Fitting a Minibinder to V-type ATP Synthase Subunit F

How do you cover a surface that is largely greasy but interrupted by hydroxyls and backbone polar groups? Nonpolar side chains need complementary shapes, while polar atoms need partners or access to water. That was the problem posed by this site on V-type ATP synthase subunit F from Bacillota, and the candidate was a three-helix minibinder of 64 residues. All structures and outcomes here came from computational models, so experiments might tell a different story about binding.

The target sequence, possibly one domain of the protein, was: MKFFVLSDKPDVYLGMRLAGMDGAVVENRTEALDKIREIVAAKEVGILLITGELMDQCEPELTAIRRDNRLPVMTRISDRSGESATKGLERYVHESLGINL

The starting binder was: SPSKEEVKQAKEVYELSVEYLKKKGVKPKKVKKFKKLYKKMKKEGFSPEDVIIGLAIAVKILLN

Structure prediction before any mutation:
Amino acid sequence: MKFFVLSDKPDVYLGMRLAGMDGAVVENRTEALDKIREIVAAKEVGILLITGELMDQCEPELTAIRRDNRLPVMTRISDRSGESATKGLERYVHESLGINL
Amino acid sequence: SPSKEEVKQAKEVYELSVEYLKKKGVKPKKVKKFKKLYKKMKKEGFSPEDVIIGLAIAVKILLN
Repeated sequence: MKFFVLSDKPDVYLGMRLAGMDGAVVENRTEALDKIREIVAAKEVGILLITGELMDQCEPELTAIRRDNRLPVMTRISDRSGESATKGLERYVHESLGINL
Repeated sequence: SPSKEEVKQAKEVYELSVEYLKKKGVKPKKVKKFKKLYKKMKKEGFSPEDVIIGLAIAVKILLN
């Protein structure tokens, strides 16, 4: 099972894609809920990262989905998790693992 | 500051990620490095969100 990022913020999406995660950009709660239901049904994603504002817009439906499904684990990420912040974490992780890219 | 829920989620993400790496055939030495990364990030005071993102990055690196 893999990581997937879902966001209404293209910069957050871009940062996560550059770090190697699959993802999608959606524009509103209807698109987000449709995508989330698709992801849950496909059972390929173990960890779903969602920008907090979008996650809030999906309530109360999202709480019901999380109650009915053990996976994916749905984790809030902030709008600050853009390309710049992700690049710093990528450098830190790479150095900590001792692996050159 | 991080909530108890956020801390618990980061730990759950960590546990799922360890199982995923093992299922994908990642060598024990590399899984040990992944575990050390998680512990180091917590010790250094990274937010639960940054821990989760860092773990996601590490999984991608270790699967390549």

The binder's first helix lay against the target's strands, its second ran beside the target helix carrying Tyr92 and Leu97, and its third touched both regions. Each step made a substitution in the binder and was compared with the incumbent, the best design up to then.

We began in the first helix with Leu16Phe. The leucine had rested against the target's Ile47, Leu71 and Val73. Predicted affinity was much lower, and the starting design stayed. The phenylalanine touched Met1, Ile47 and Leu71 but not Val73, and the binder's Tyr20 gained a hydrogen bond to the target's Met1 backbone. The rigid ring was probably too bulky for this spot.

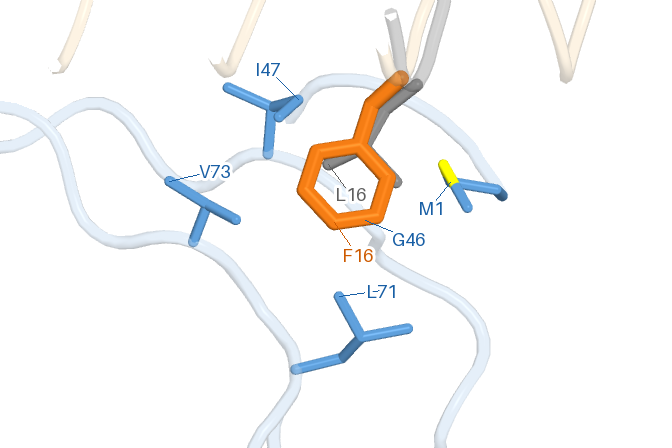
Leu16Phe near the target's Met1, Ile47, Leu71 and Val73, with the old side chain in gray, the new one in orange and target residues in blue. These views use one predicted model apiece and draw its polar contacts as dashes; the description keeps to bonds found in a majority of the models.

Next came Ile61Phe in the third helix, where isoleucine had met the target's His94, Leu97, Ile99 and Leu101. The predicted effect was neutral, and isoleucine remained. The ring retained only His94 and Leu101, so its broad face may have made up for the contacts it gave away.

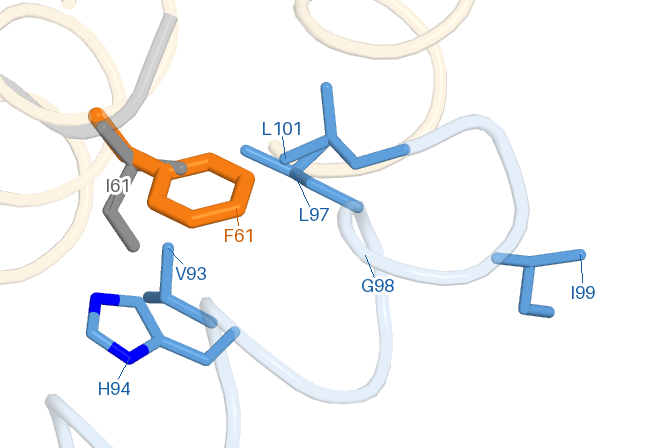
Ile61Phe with the target's His94, Leu97, Ile99 and Leu101.

In the second helix, Lys40Arg replaced a lysine that only grazed the target's Tyr92 and Ser96. The variant performed about like the incumbent in silico and was not adopted. Arginine formed a hydrogen bond to Ser96, but an exposed bond competes with water and may have been worth little.

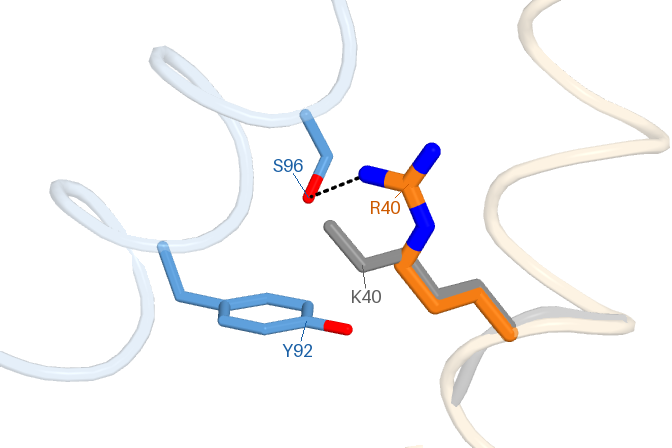
Lys40Arg beside the target's Tyr92 and Ser96.

Ile57Leu moved a branch point in the third helix, where isoleucine had contacted the target's Ala19, Leu89, Glu90 and Val93. This was computed to be unfavorable and was dropped. Leucine kept the other partners but lost Val93. Since the two side chains are isomers, shape was the likely issue.

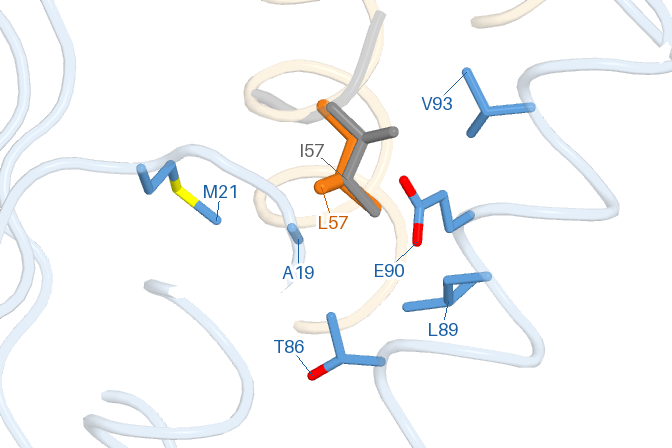
Ile57Leu among the target's Ala19, Leu89, Glu90 and Val93.

Leu16Val returned to the leucine lying against the target's Ile47, Leu71 and Val73. Predicted affinity was essentially unchanged, so leucine stayed. Like phenylalanine, valine traded Val73 for Met1 and came with the hydrogen bond from the binder's Tyr20. The binder's Gln9 also lost its bond to the target's Met74 backbone. Losing Val73 was evidently tolerable, which pointed again to bulk as the ring's problem.

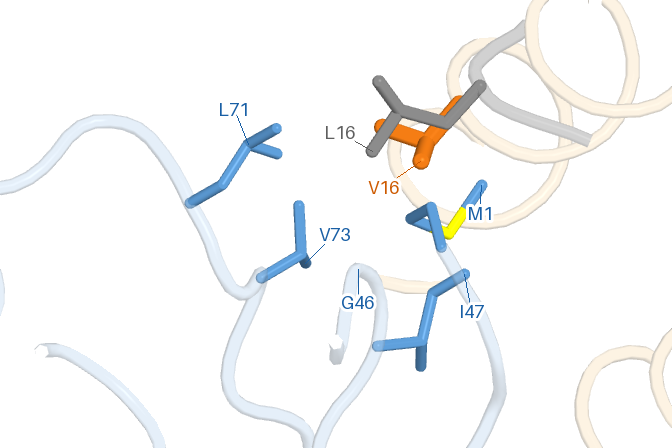
Leu16Val near the target's Met1, Ile47, Leu71 and Val73.

A turn earlier in the same helix, Val13Phe altered a residue nestled against the target's Phe3 and Ile47. The variant underperformed badly in silico and was rejected. The ring touched the same partners, but the binder's Leu16 came away from the target's Leu71 and Val73. The larger group may have propped the helix off the strands.

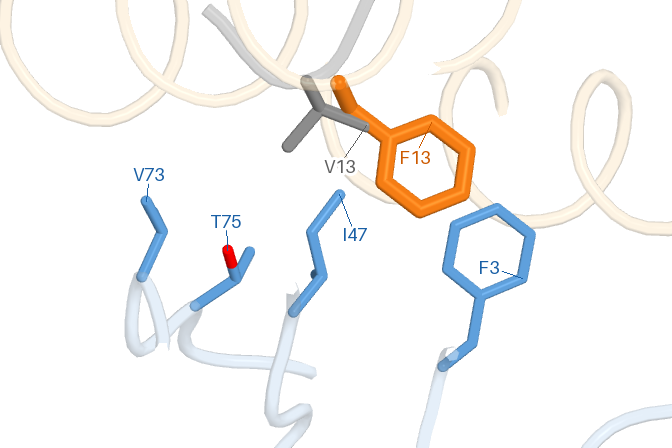
Val13Phe with the target's Phe3, Ile47 and Val73.

Ala56Val changed a third-helix alanine whose methyl group met the target's Phe3 and Met21. The predicted effect was strongly negative, and alanine stayed. Valine reached both residues and the binder's Tyr20 bonded to the Met1 backbone, but the binder's Glu12, Val13 and Leu16 lost the target's Val73, Phe3 and Leu71, respectively. Crowding here seemed to disturb the neighboring helix.

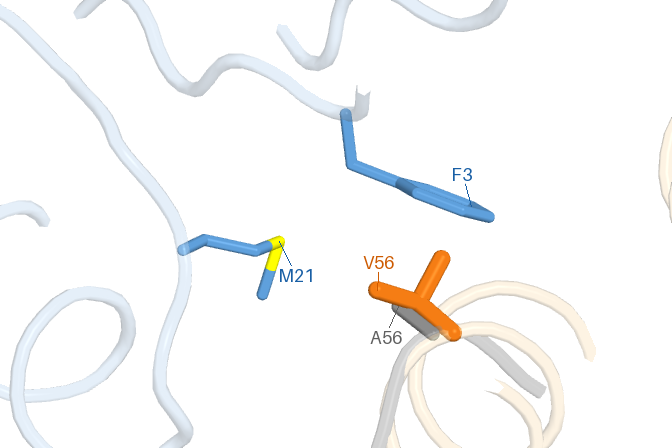
Ala56Val facing the target's Phe3 and Met21.

Ala56Gly removed that same methyl from beside the target's Phe3 and Met21. Predicted affinity was higher, and this design became the incumbent. Glycine made only faint contact with either residue. It usually costs a helix some stability, but here the absence of a side chain may have let the surrounding surfaces settle together more comfortably.

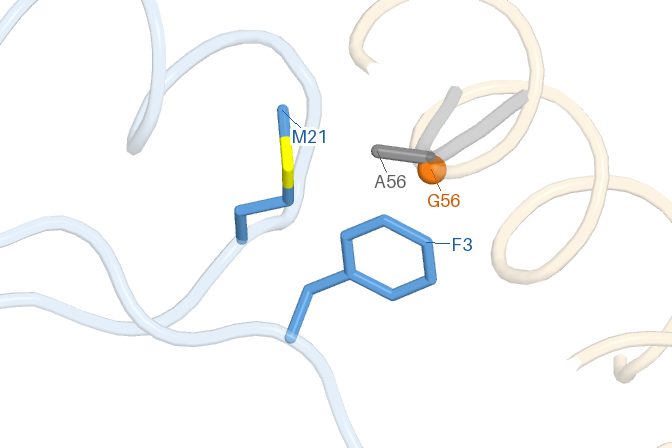
Ala56Gly facing the target's Phe3 and Met21.

Gly56Ser then put a side chain where glycine had just brushed the target's Phe3 and Met21. This was computed to be highly unfavorable, so glycine was carried forward. Serine touched Phe3, while the binder's Gln9 lost the target's Val73 and its Ile53 lost Ile77. Taken with alanine and valine, this suggested a very tight space, and a hydroxyl in greasy surroundings probably added to the cost.

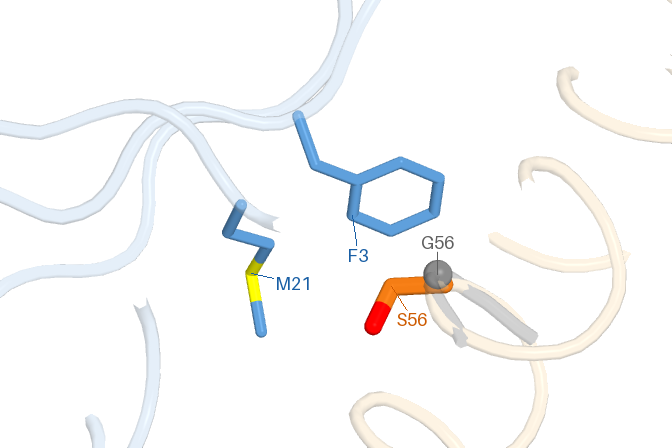
Gly56Ser next to the target's Phe3 and Met21.

Glu49Lys reversed a charge near the start of the third helix. The glutamate had lain against the target's Ile77 and Ser78 and hydrogen-bonded to the Ser78 backbone. The substitution was expected to hurt considerably and was discarded. Lysine lost those interactions and sat against the target's Arg76. With the target's Arg80 also nearby, repulsion between positive charges was a plausible cause.

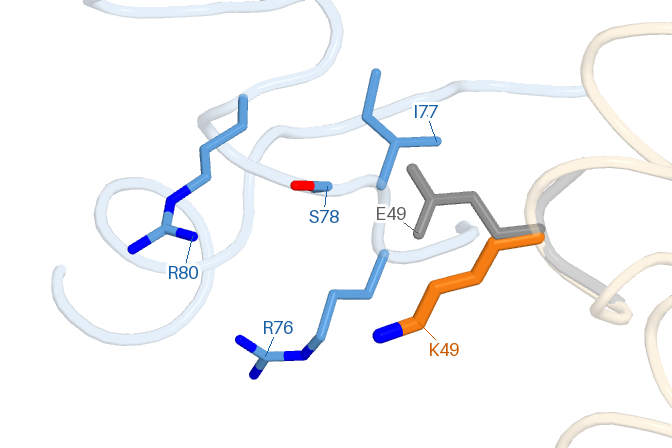
Glu49Lys near the target's Arg76, Ile77, Ser78 and Arg80.

Glu44Arg reversed a charge in the second helix, where glutamate both touched and hydrogen-bonded to the target's Tyr92. The predicted effect was negligible, and the incumbent stood. Arginine hardly reached the tyrosine, suggesting that the original bond contributed little.

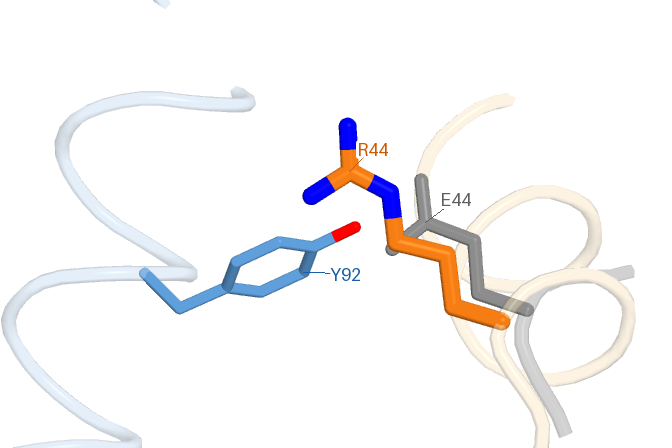
Glu44Arg beside the target's Tyr92.

Glu44Asp shortened the same glutamate, the hydrogen-bond partner of the target's Tyr92. It too performed on a par with the incumbent in silico, and glutamate stayed. Aspartate preserved the bond, and the binder's Lys40 formed another to that tyrosine. Neither removing nor adding polar links here seemed to matter much.

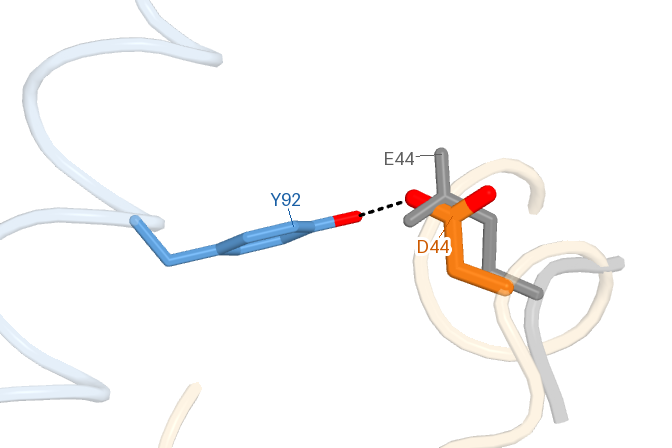
Glu44Asp beside the target's Tyr92.

Ile57Leu was tried again, now with Gly56 next door and the isoleucine still contacting the target's Ala19, Leu89, Glu90 and Val93. Predicted affinity was lower, and isoleucine was retained. Leucine picked up Met21 this time but again lost Val93, strengthening the inference that isoleucine's shape suited this hollow.

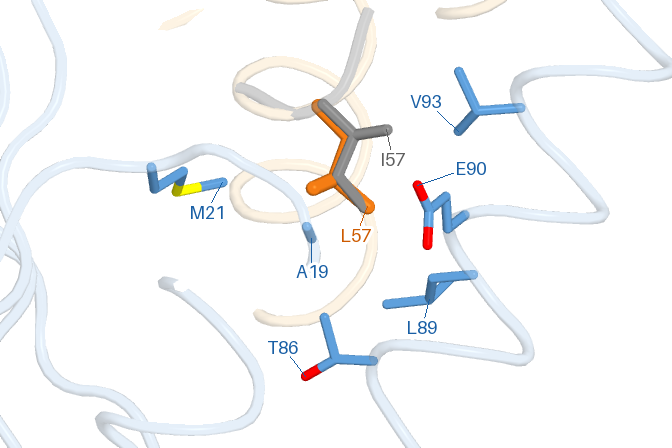
Ile57Leu among the target's Ala19, Met21, Leu89 and Val93.

Ile53Ala trimmed a third-helix side chain that had reached the target's Met16, Ile77 and Leu89. The predicted effect was large and negative, so it went no further. Alanine only skimmed Met16, Met21 and Leu89. The binder's Leu16 gained the target's Met1 but lost Leu71, while its Gln9 lost Val73 and its Phe46 lost Leu89. Removing the isoleucine probably left a cavity and unsettled the wider interface.

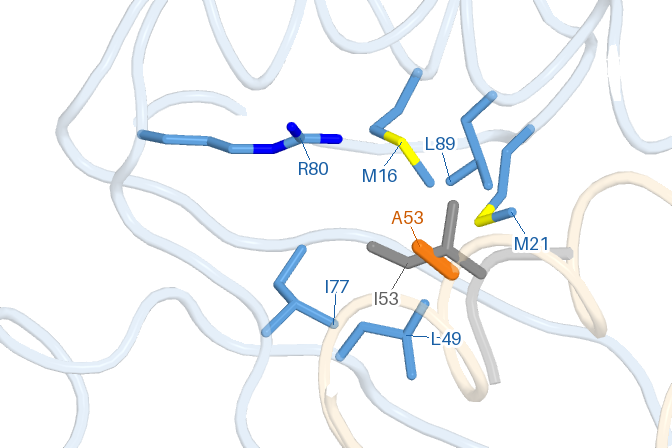
Ile53Ala with the target's Met16, Met21, Ile77 and Leu89.

Lys33Val replaced a second-helix lysine that, in the incumbent, made only glancing contact with the target's Leu97. It was expected neither to help nor to hurt, and was not kept. Valine did settle against Leu97, but a small nonpolar contact at the rim apparently added little.

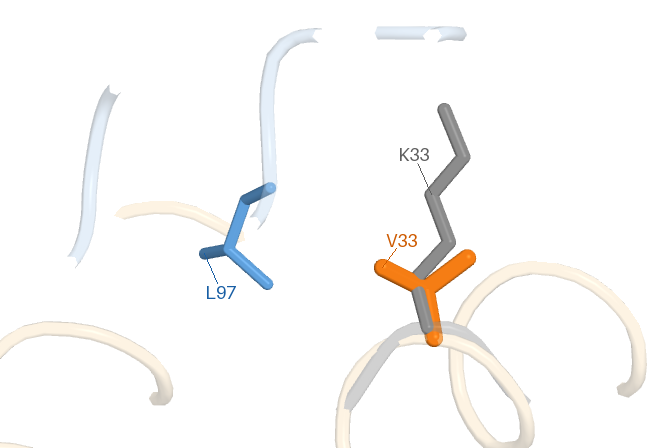
Lys33Val next to the target's Leu97.

Glu49Ala revisited the glutamate that lay along the target's Ile77 and Ser78 and bonded to the Ser78 backbone. Predicted affinity held about level, and glutamate remained. Alanine kept only Ile77, and the binder's Leu16 lost the target's Leu71. Because the hydrogen bond appeared dispensable, the earlier lysine result more likely reflected what lysine introduced, its positive charge or its length.

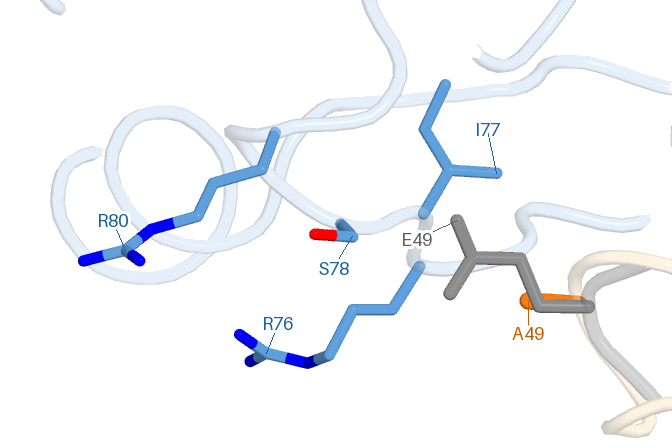
Glu49Ala near the target's Arg76, Ile77 and Ser78.

Leu16Phe was repeated in the Gly56 design, where leucine contacted the target's Leu71 and Val73. It was computed to be strongly unfavorable, leaving the incumbent in place. The ring kept both partners and added Ile47, but the binder's Gln9 lost Val73 and its bond to the Met74 backbone. That bond had also disappeared with valine at no apparent cost, so excess bulk remained the more consistent explanation.

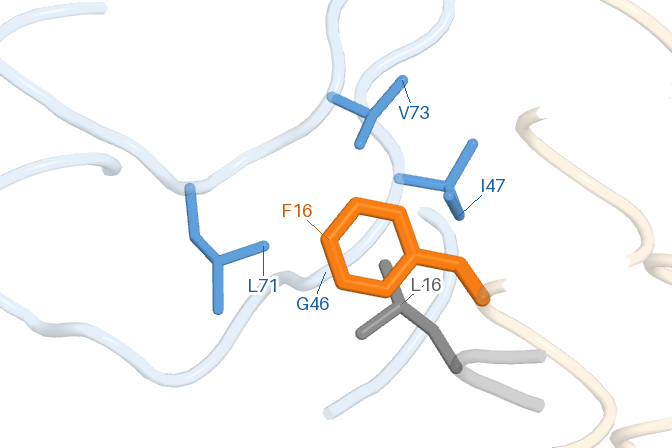
Leu16Phe with the target's Ile47, Leu71 and Val73.

Ile52Gln placed an amide in the third helix, where isoleucine had leaned on the target's Thr75. The variant underperformed by a wide margin in silico and was set aside. Glutamine kept the contact and even hydrogen-bonded to Thr75. With the target's Phe3, Ile47 and Leu49 close by, that bond probably could not repay the cost of taking an amide out of water.

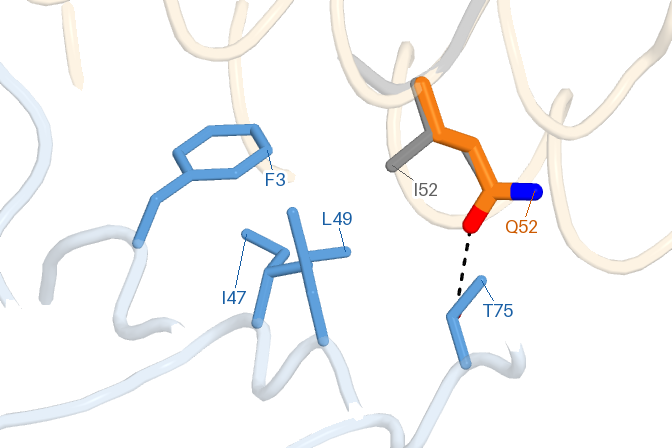
Ile52Gln among the target's Phe3, Ile47, Leu49 and Thr75.

Phe46Lys changed the loop before the third helix, where the ring had touched the target's Leu89 and Tyr92. The predicted effect was positive, and this variant became the incumbent. Lysine kept Tyr92 but let go of Leu89. A flexible, water-friendly side chain may have suited the loop, though the contacts alone did not explain the gain.

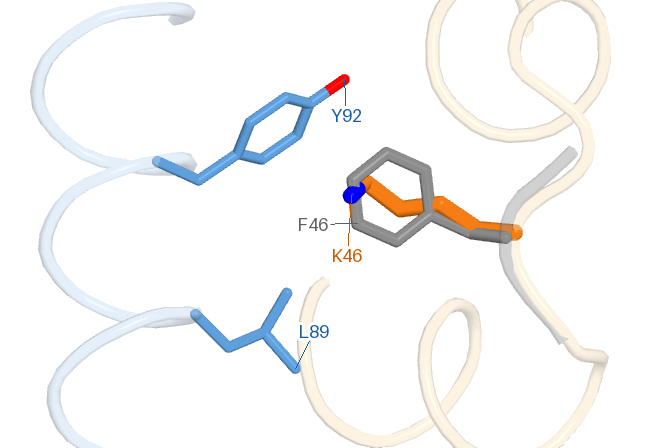
Phe46Lys beside the target's Leu89 and Tyr92.

The best design overall was therefore Ala56Gly + Phe46Lys. It far outperformed the starting binder in silico, and its interface was predicted with confidence.

Its sequence was: SPSKEEVKQAKEVYELSVEYLKKKGVKPKKVKKFKKLYKKMKKEGKSPEDVIIGLGIAVKILLN

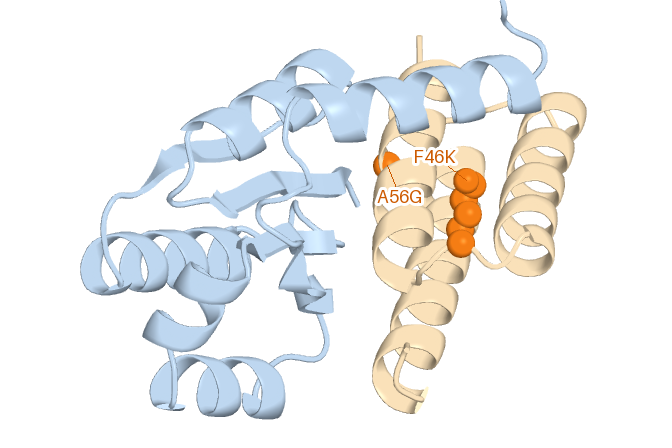
The whole final complex, with the target in pale blue, the binder in pale orange and the positions that differ from the start as orange spheres.

So what did this target want? The predictions favored a closely fitted aliphatic core in the binder: Ile53 against the target's Met16, Ile77 and Leu89, Ile57 reaching Val93, and nonpolar Ile52 against Thr75. Along the target's strands, they favored modest side chains, valine at binder position 13 and leucine or valine at 16. Opposite the target's Phe3 and Met21, they preferred glycine at binder position 56, and in the loop beside Tyr92 they preferred lysine to phenylalanine at 46.

Binder positions 33, 40, 44 and 61 tolerated the alternatives tried, and extra hydrogen bonds at the rim brought no predicted gain. The things to avoid, according to the models, were phenylalanine at 13 or 16, added bulk at 56, an amide at 52, truncation at 53, leucine at 57, and lysine at 49 beside the target's arginines.